The target was phenylalanine-4-hydroxylase from the Bacteroidota/Chlorobiota group.

Target sequence: MKQQYDKYTADDQEVWRILFNRQIKKMPGAATDEYLAGMKRIKFTAERIPDFDEVNQILKDISGWQLYVVPGLLPNKEFFELMKNRNFCATTWLRKKSQLDYLEEPDMFHDVFGHVPLLTNTDLCNFLVGLSQIALKYIENELAIELVARLYWYTVEFGLIRDKNKLRIYGAGILSSAGETEYSLKSDVPLRIPYNVKEIIRTPYIKDKFQSQYFVIDSFEQLFNSVADIDTCIAEEIKNSLITQ

Starting nanobody, numbered sequentially like the target: EVQLVESGGGVVQPGGSLRLSCAASGFTSDFPFMYWYRQAAGIERELIASIIDDRFELYADSVKGRFTISRDNSENTMYLQMNSLRAEDTGLYYCVKPKGSDSGYFLGNRESHWGQGTLVTVSS

All structures and changes in binding were predicted, not measured.

Summary for the first step, p.Ser103Leu: a neutral change in predicted binding. In the binder's CDR3 loop, Ser103 had rested against target Glu157, whereas leucine reached target Ala149, Tyr152 and Trp153. These hydrophobic contacts brought no clear gain, so the starting design remained the running best.

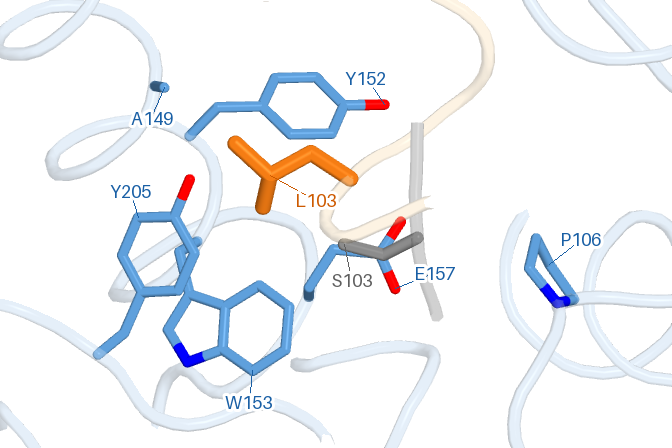
The p.Ser103Leu site, with the old side chain gray, the new one orange and target residues, including Ala149, Tyr152 and Trp153, blue. Dashes in these pictures mark polar contacts in a single prediction; the text goes by what most predictions agree on, which may be fewer bonds.

Against the target, the p.Ser103Tyr/p.Tyr105Arg form was predicted to perform better than the running best. Tyr103 filled a largely aromatic pocket formed by target Pro106, His110, Trp153, Glu157, Phe158 and Gly173. Arg105 stayed in the neighbouring pocket, lined by target Phe79, Cys89 and Thr91, and exchanged tyrosine's hydrogen bond to target Asp111 for a salt bridge. Either fuller packing or charge pairing could have helped, and both replacements were carried forward.

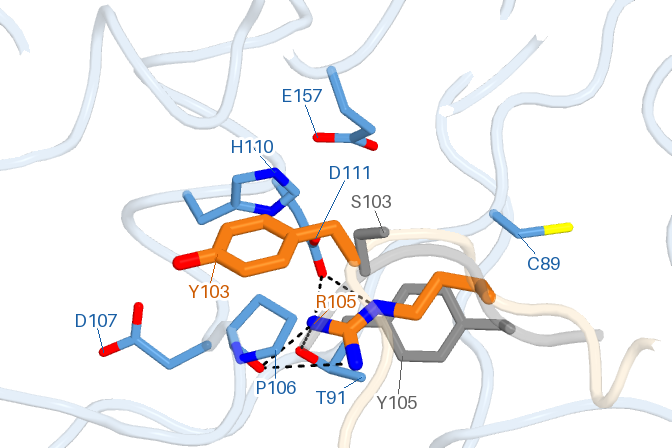
The p.Ser103Tyr/p.Tyr105Arg sites with target Thr91, His110, Asp111 and Glu157.

The binder with p.Phe56Leu/p.Tyr103His/p.Phe106Ser fell far below the running best in predicted binding. Phe56 in CDR2 had lain against target Tyr8 and Trp93, Tyr103 in the aromatic pocket, and Phe106 against target Phe79, Phe80, Ala149 and Tyr152. Shrinking them all probably cost buried surface, but the variant could not be placed reliably, and it was dropped.

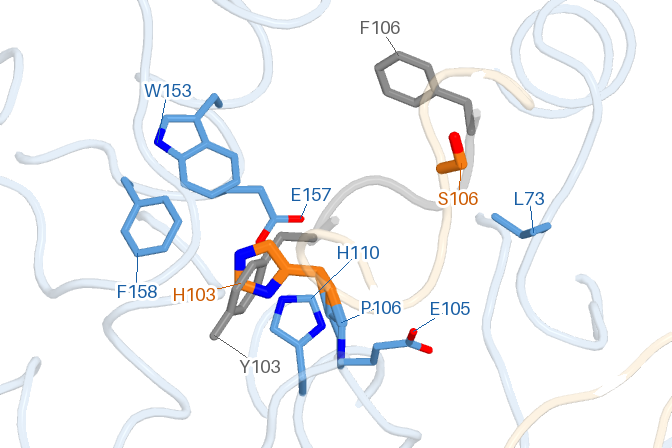
The p.Tyr103His/p.Phe106Ser sites with target His110, Trp153 and Phe158.

The binder was next altered by p.Arg55Thr/p.Leu58Trp/p.Tyr103Met, and its modelled grip loosened. In CDR2, Arg55 had paired with target Asp12, and Leu58 had touched target Met1, Val69 and Pro71. Without a trustworthy model of the complex, the lost charge, the added bulk and the missing ring at binder position 103 all remained possible causes. None of the replacements was kept.

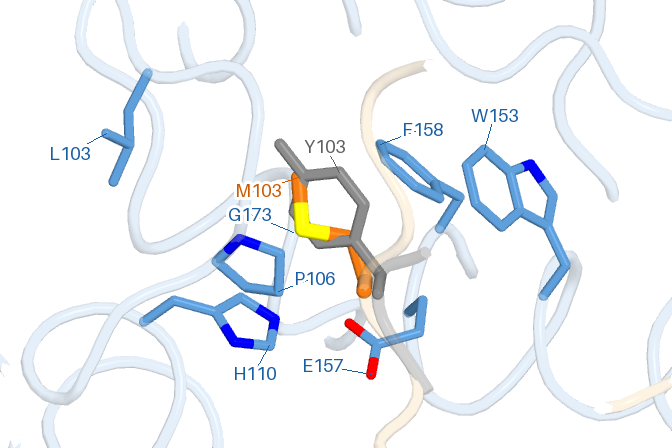
The p.Tyr103Met site with target His110, Trp153 and Phe158.

The predicted outcome of p.Gly100Pro for engagement of the target was an improvement. Gly100 in CDR3 had only grazed target Glu105, and proline likewise just brushed target Leu73, Glu105 and Lys207. Nearby, binder Asp102 gained contact with target Tyr205, and binder Arg110 no longer sat near the like charge of target Lys207. Proline restricts the backbone, so it may have acted by shaping the loop. It joined the running best.

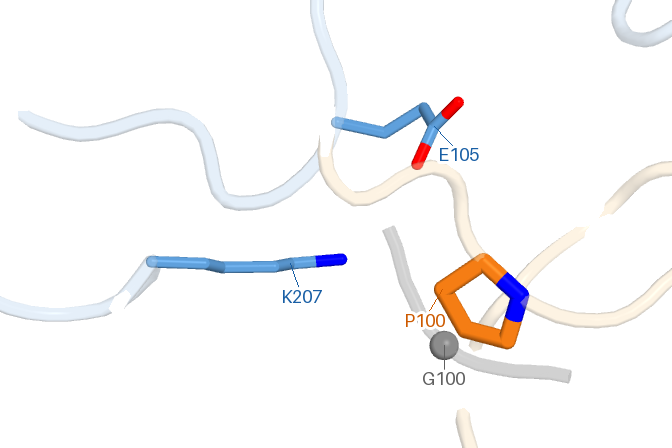
The p.Gly100Pro site with target Glu105 and Lys207.

Summary for p.Asp102Met/p.Arg105Asn/p.Gly108Thr: a predicted setback. Met102 gave up a salt bridge to target Lys207, the short, neutral Asn105 lost those to target Glu105 and Asp111, and Thr108 lacked glycine's backbone hydrogen bond to target Asn76. The binder also shifted on the target. The lost polar contacts plausibly explained the result, and the running best stood.

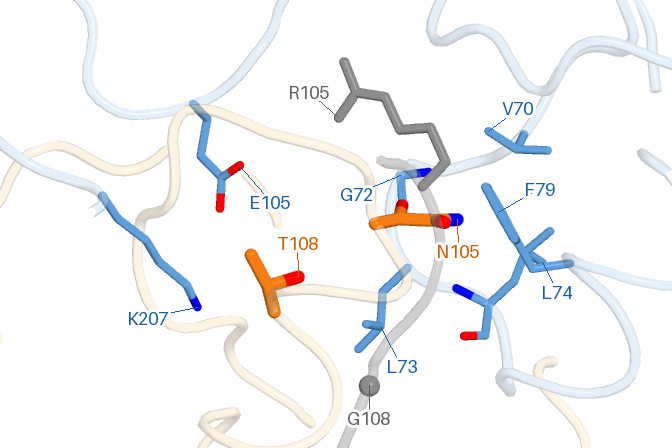
The p.Arg105Asn/p.Gly108Thr sites with target Gly72, Phe79 and Glu105.

The p.Phe33Tyr/p.Pro100Phe/p.Leu107Val form was computed to perform worse against the target than the running best. In CDR1, Tyr33 lost phenylalanine's contact with target Trp93. Val107 no longer lay against target Leu74 and Pro75, while Phe100 touched target Glu105 but lacked proline's rigidity. Poorer packing or a looser loop could have been responsible, and the variant was set aside.

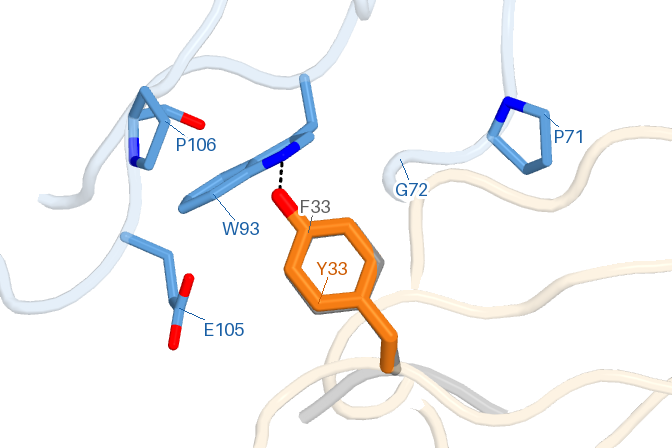
The p.Phe33Tyr site with target Pro71, Trp93 and Glu105.

The binder with p.Ile52Ala/p.Glu57Thr was predicted to outbind the running best. In CDR2, Ala52 still touched target Trp93, and Thr57 kept a backbone hydrogen bond to target Gln4 while losing glutamate's salt bridge to target Lys7. Target Trp93 gained packing from binder Pro32 and a hydrogen bond from binder Asp53, so smaller side chains may have let the loops settle around its ring. Both replacements were retained.

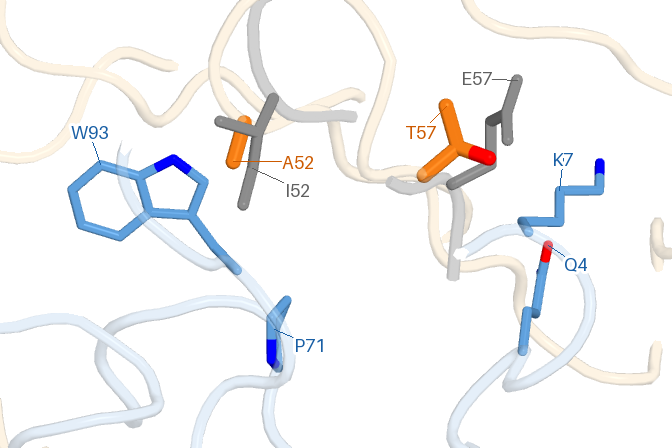
The p.Ile52Ala/p.Glu57Thr sites with target Gln4, Lys7 and Trp93.

The binder was then altered by p.Tyr103Asn/p.Arg105Leu/p.Leu107Arg, which tightened its predicted grip. CDR3 appeared to slide along by two residues. Leu105 took the aromatic pocket from Tyr103, while Arg107 left leucine's place on target Leu73 to Pro75 and inherited the salt bridges to target Glu105 and Asp111. Asn103 formed hydrogen bonds with target Tyr205 and the backbone of target Ala149. The pockets thus still received a hydrophobic group and a positive charge, but from different binder positions. All three replacements were carried forward.

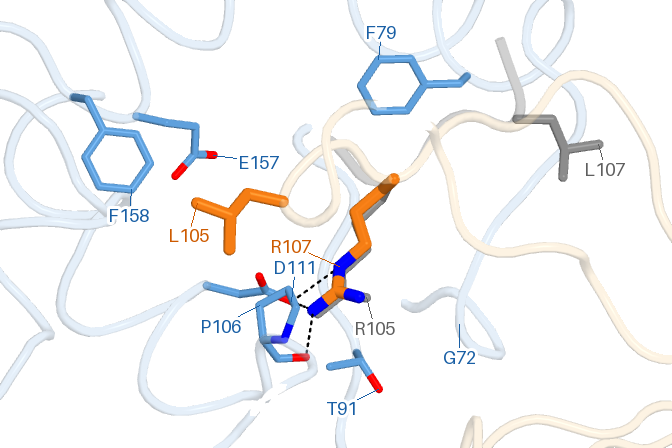
The p.Arg105Leu/p.Leu107Arg sites with target Phe79, Asp111 and Phe158, the old binder laid onto the new pose.

Summary for p.Phe33Thr/p.Arg107Ile: a large predicted setback. Thr33 only skimmed target Trp93 and Glu105, where the phenyl ring had packed. Ile107 lay along target Leu73 to Pro75, outside the acidic pocket that arginine had filled. Both losses probably mattered, and neither replacement was kept.

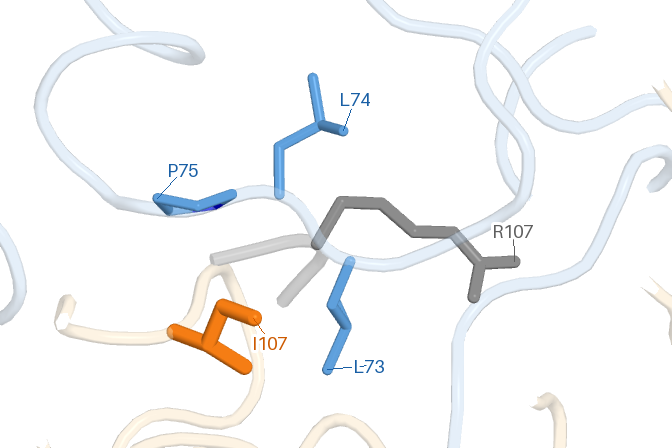
The p.Arg107Ile site with target Leu73, Leu74 and Pro75, the old binder overlaid on the new pose.

Against the target, the p.Asn103Tyr form was predicted to perform on a par with the running best. Tyrosine did not return to the aromatic pocket, now held by binder Leu105, but lay against target Ile145, Glu146 and Ala149. This packing may have offset the loss of asparagine's hydrogen bonds. Asn103 stayed in the binder.

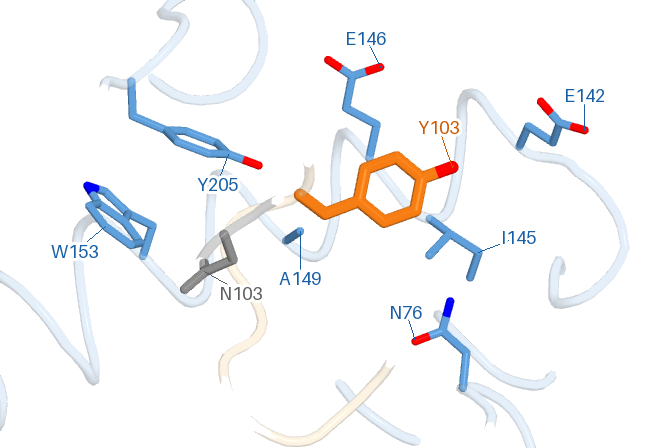
The p.Asn103Tyr site with target Ile145, Glu146, Ala149 and Tyr205.

The binder with p.Asp102Asn/p.Arg107Ile was predicted to underperform the running best by a wide margin. Asn102 kept its contact with target Tyr205 and removed a negative charge near target Glu146. Any relief was apparently outweighed, as Ile107 again forfeited the salt bridges to target Glu105 and Asp111. The pair was discarded.

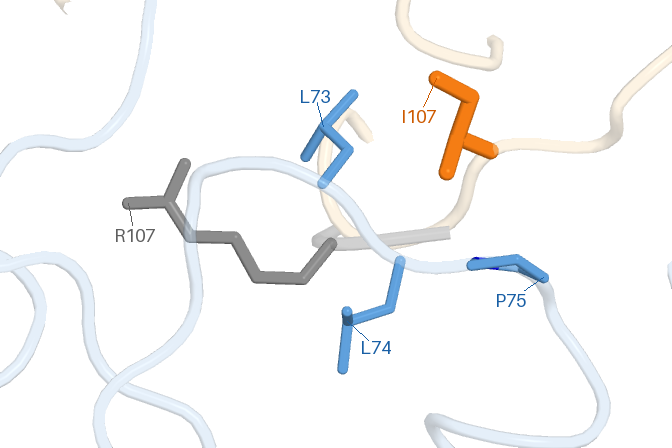
The p.Arg107Ile site beside target Leu73 to Pro75, the old binder superposed on the new pose.

The binder was altered by p.Phe33Thr/p.Pro98Leu, and its computed grip loosened greatly. Phe33 had covered target Gly72, Trp93 and Glu105, and Pro98 in CDR3 had touched target Leu73. No dependable pose emerged, so lost aromatic packing and a disturbed loop remained conjectures. The running best was unchanged.

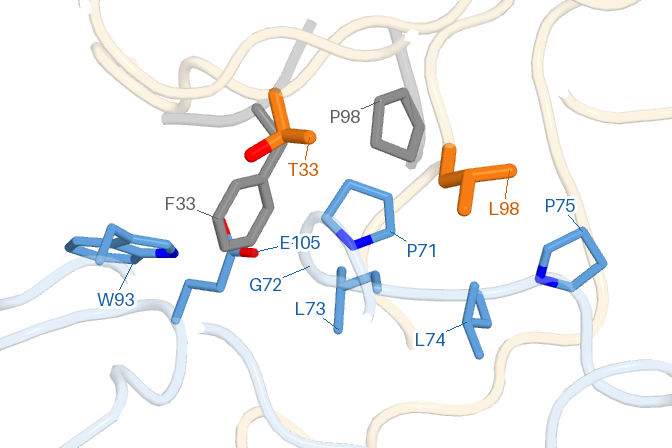
The p.Phe33Thr/p.Pro98Leu sites with target Gly72, Leu73, Trp93 and Glu105.

The outcome of p.Asn109Arg for engagement of the target was a predicted loss. Arginine preserved this CDR3 position's backbone hydrogen bonds to target Leu74 and Asn76 and added packing against target Leu74 and Pro75. However, target Glu105 lost its salt bridge with binder Arg107 and its contact with binder Phe33. The cost seemed to fall away from the replaced residue, and asparagine was retained.

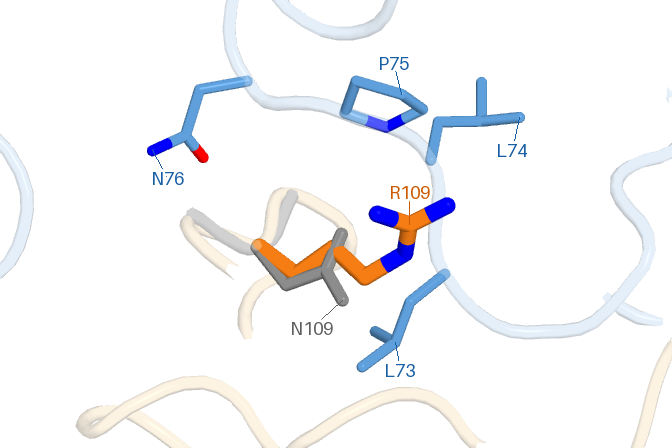
The p.Asn109Arg site with target Leu73 to Asn76.

Summary for p.Ser101Gly/p.Asn103Tyr/p.Leu105Arg: a large setback in predicted binding. The pose changed as Tyr103 and Arg105 returned to their former pockets, and binder Arg107 lost contact with target Phe79. Gly101 made a backbone hydrogen bond to target Lys207, which serine had hardly reached. The arginines may have competed for one pocket, or glycine may have made the loop too flexible. The variant was dropped.

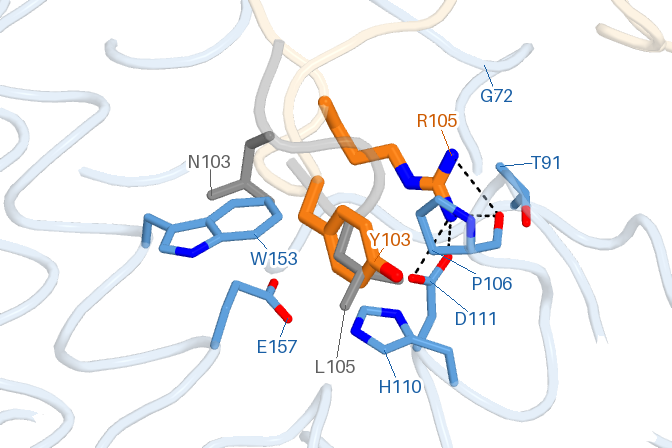
The p.Asn103Tyr/p.Leu105Arg sites with target His110, Asp111 and Trp153, the old binder laid onto the new pose.

Against the target, the p.Arg107Ile form was modelled as performing worse than the running best. Isoleucine kept the backbone hydrogen bond to target Leu74 but lost the salt bridges and the packing against target Phe79, Cys89, Thr91 and Pro106. This step isolated the value of arginine, probably its reach and charge together, and it stayed. The larger losses when p.Phe33Thr or p.Asp102Asn accompanied this replacement suggested that each had added a cost, although the contacts did not explain the latter.

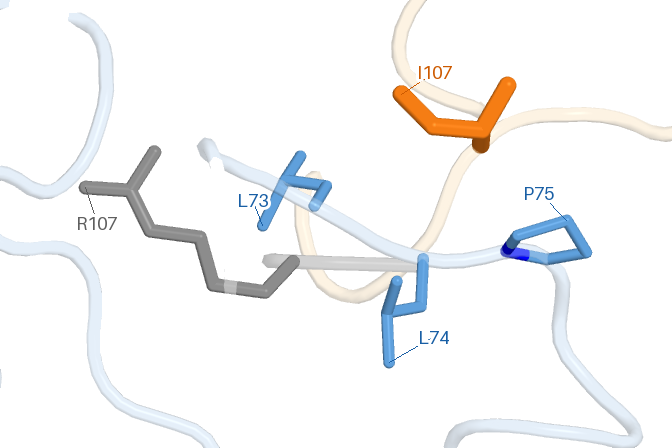
The p.Arg107Ile site near target Leu73, Leu74 and Pro75, the old binder fitted onto the new pose.

The binder with p.Tyr59Phe/p.Phe106Trp/p.Arg107Gln was predicted to underperform the running best. Position 59 in CDR2 scarcely reached target Met1 with either ring, and Trp106 still lay against target Phe79 and Phe80. Gln107, polar but uncharged, stayed outside the acidic pocket as isoleucine had, making it the likeliest cause. None of these replacements was adopted.

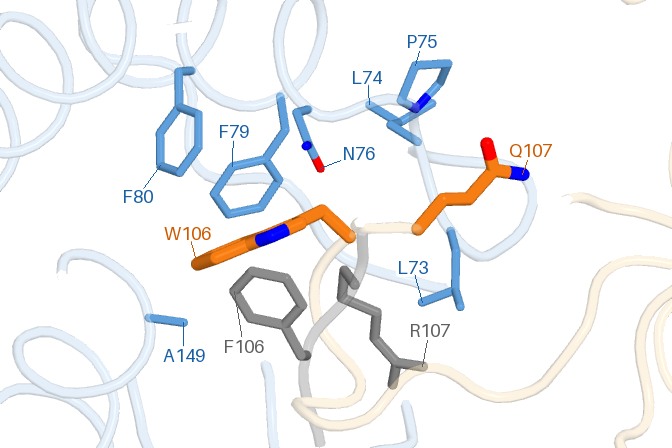
The p.Phe106Trp/p.Arg107Gln sites with target Leu74, Phe79 and Phe80, the old binder overlaid on the new pose.

The best design overall came from the ninth step and differed from the start by p.Ile52Ala/p.Glu57Thr/p.Gly100Pro/p.Ser103Asn/p.Tyr105Leu/p.Leu107Arg. Its predicted binding was far better than the starting design's, and its interface was modelled with confidence.

Final sequence: EVQLVESGGGVVQPGGSLRLSCAASGFTSDFPFMYWYRQAAGIERELIASIADDRFTLYADSVKGRFTISRDNSENTMYLQMNSLRAEDTGLYYCVKPKPSDNGLFRGNRESHWGQGTLVTVSS

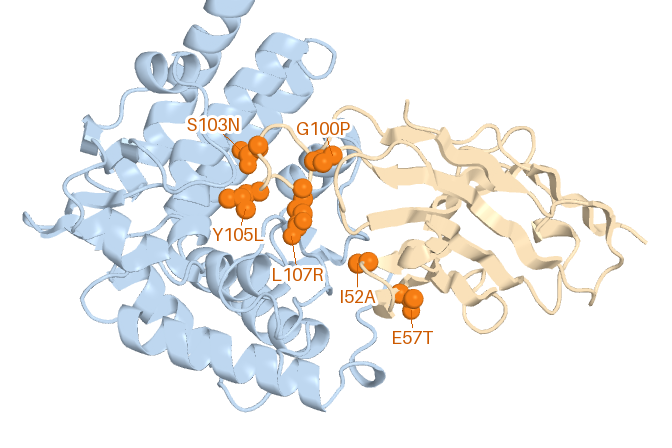
The whole final complex, with the target pale blue, the binder pale orange and side chains that differ from the start as orange spheres.

The predictions favored a CDR3 that served two adjoining target pockets. The acidic one, at target Glu105 and Asp111, suited a long, positive side chain, supplied by binder Arg107. The aromatic one, around target His110, Trp153 and Phe158, suited hydrophobic bulk, supplied by binder Leu105. Alongside them, binder Phe106 set a ring against target Phe79 and Phe80, and the backbone of binder Asn109 bonded to target Leu74 and Asn76. Proline was preferred to glycine at binder position 100, while position 103 accepted asparagine or tyrosine once outside the pocket.

Beyond CDR3, the favored designs surrounded target Trp93 with binder Phe33, Phe56 and a small Ala52, and kept binder Arg55 on target Asp12 and binder Leu58 on target Pro71, although these positions were only changed in combination. The predictions argued against an uncharged residue in place of the pocket arginine, against a further arginine nearby at binder position 105 or 109, and against combinations that stripped the rings from binder positions 33, 56 or 106.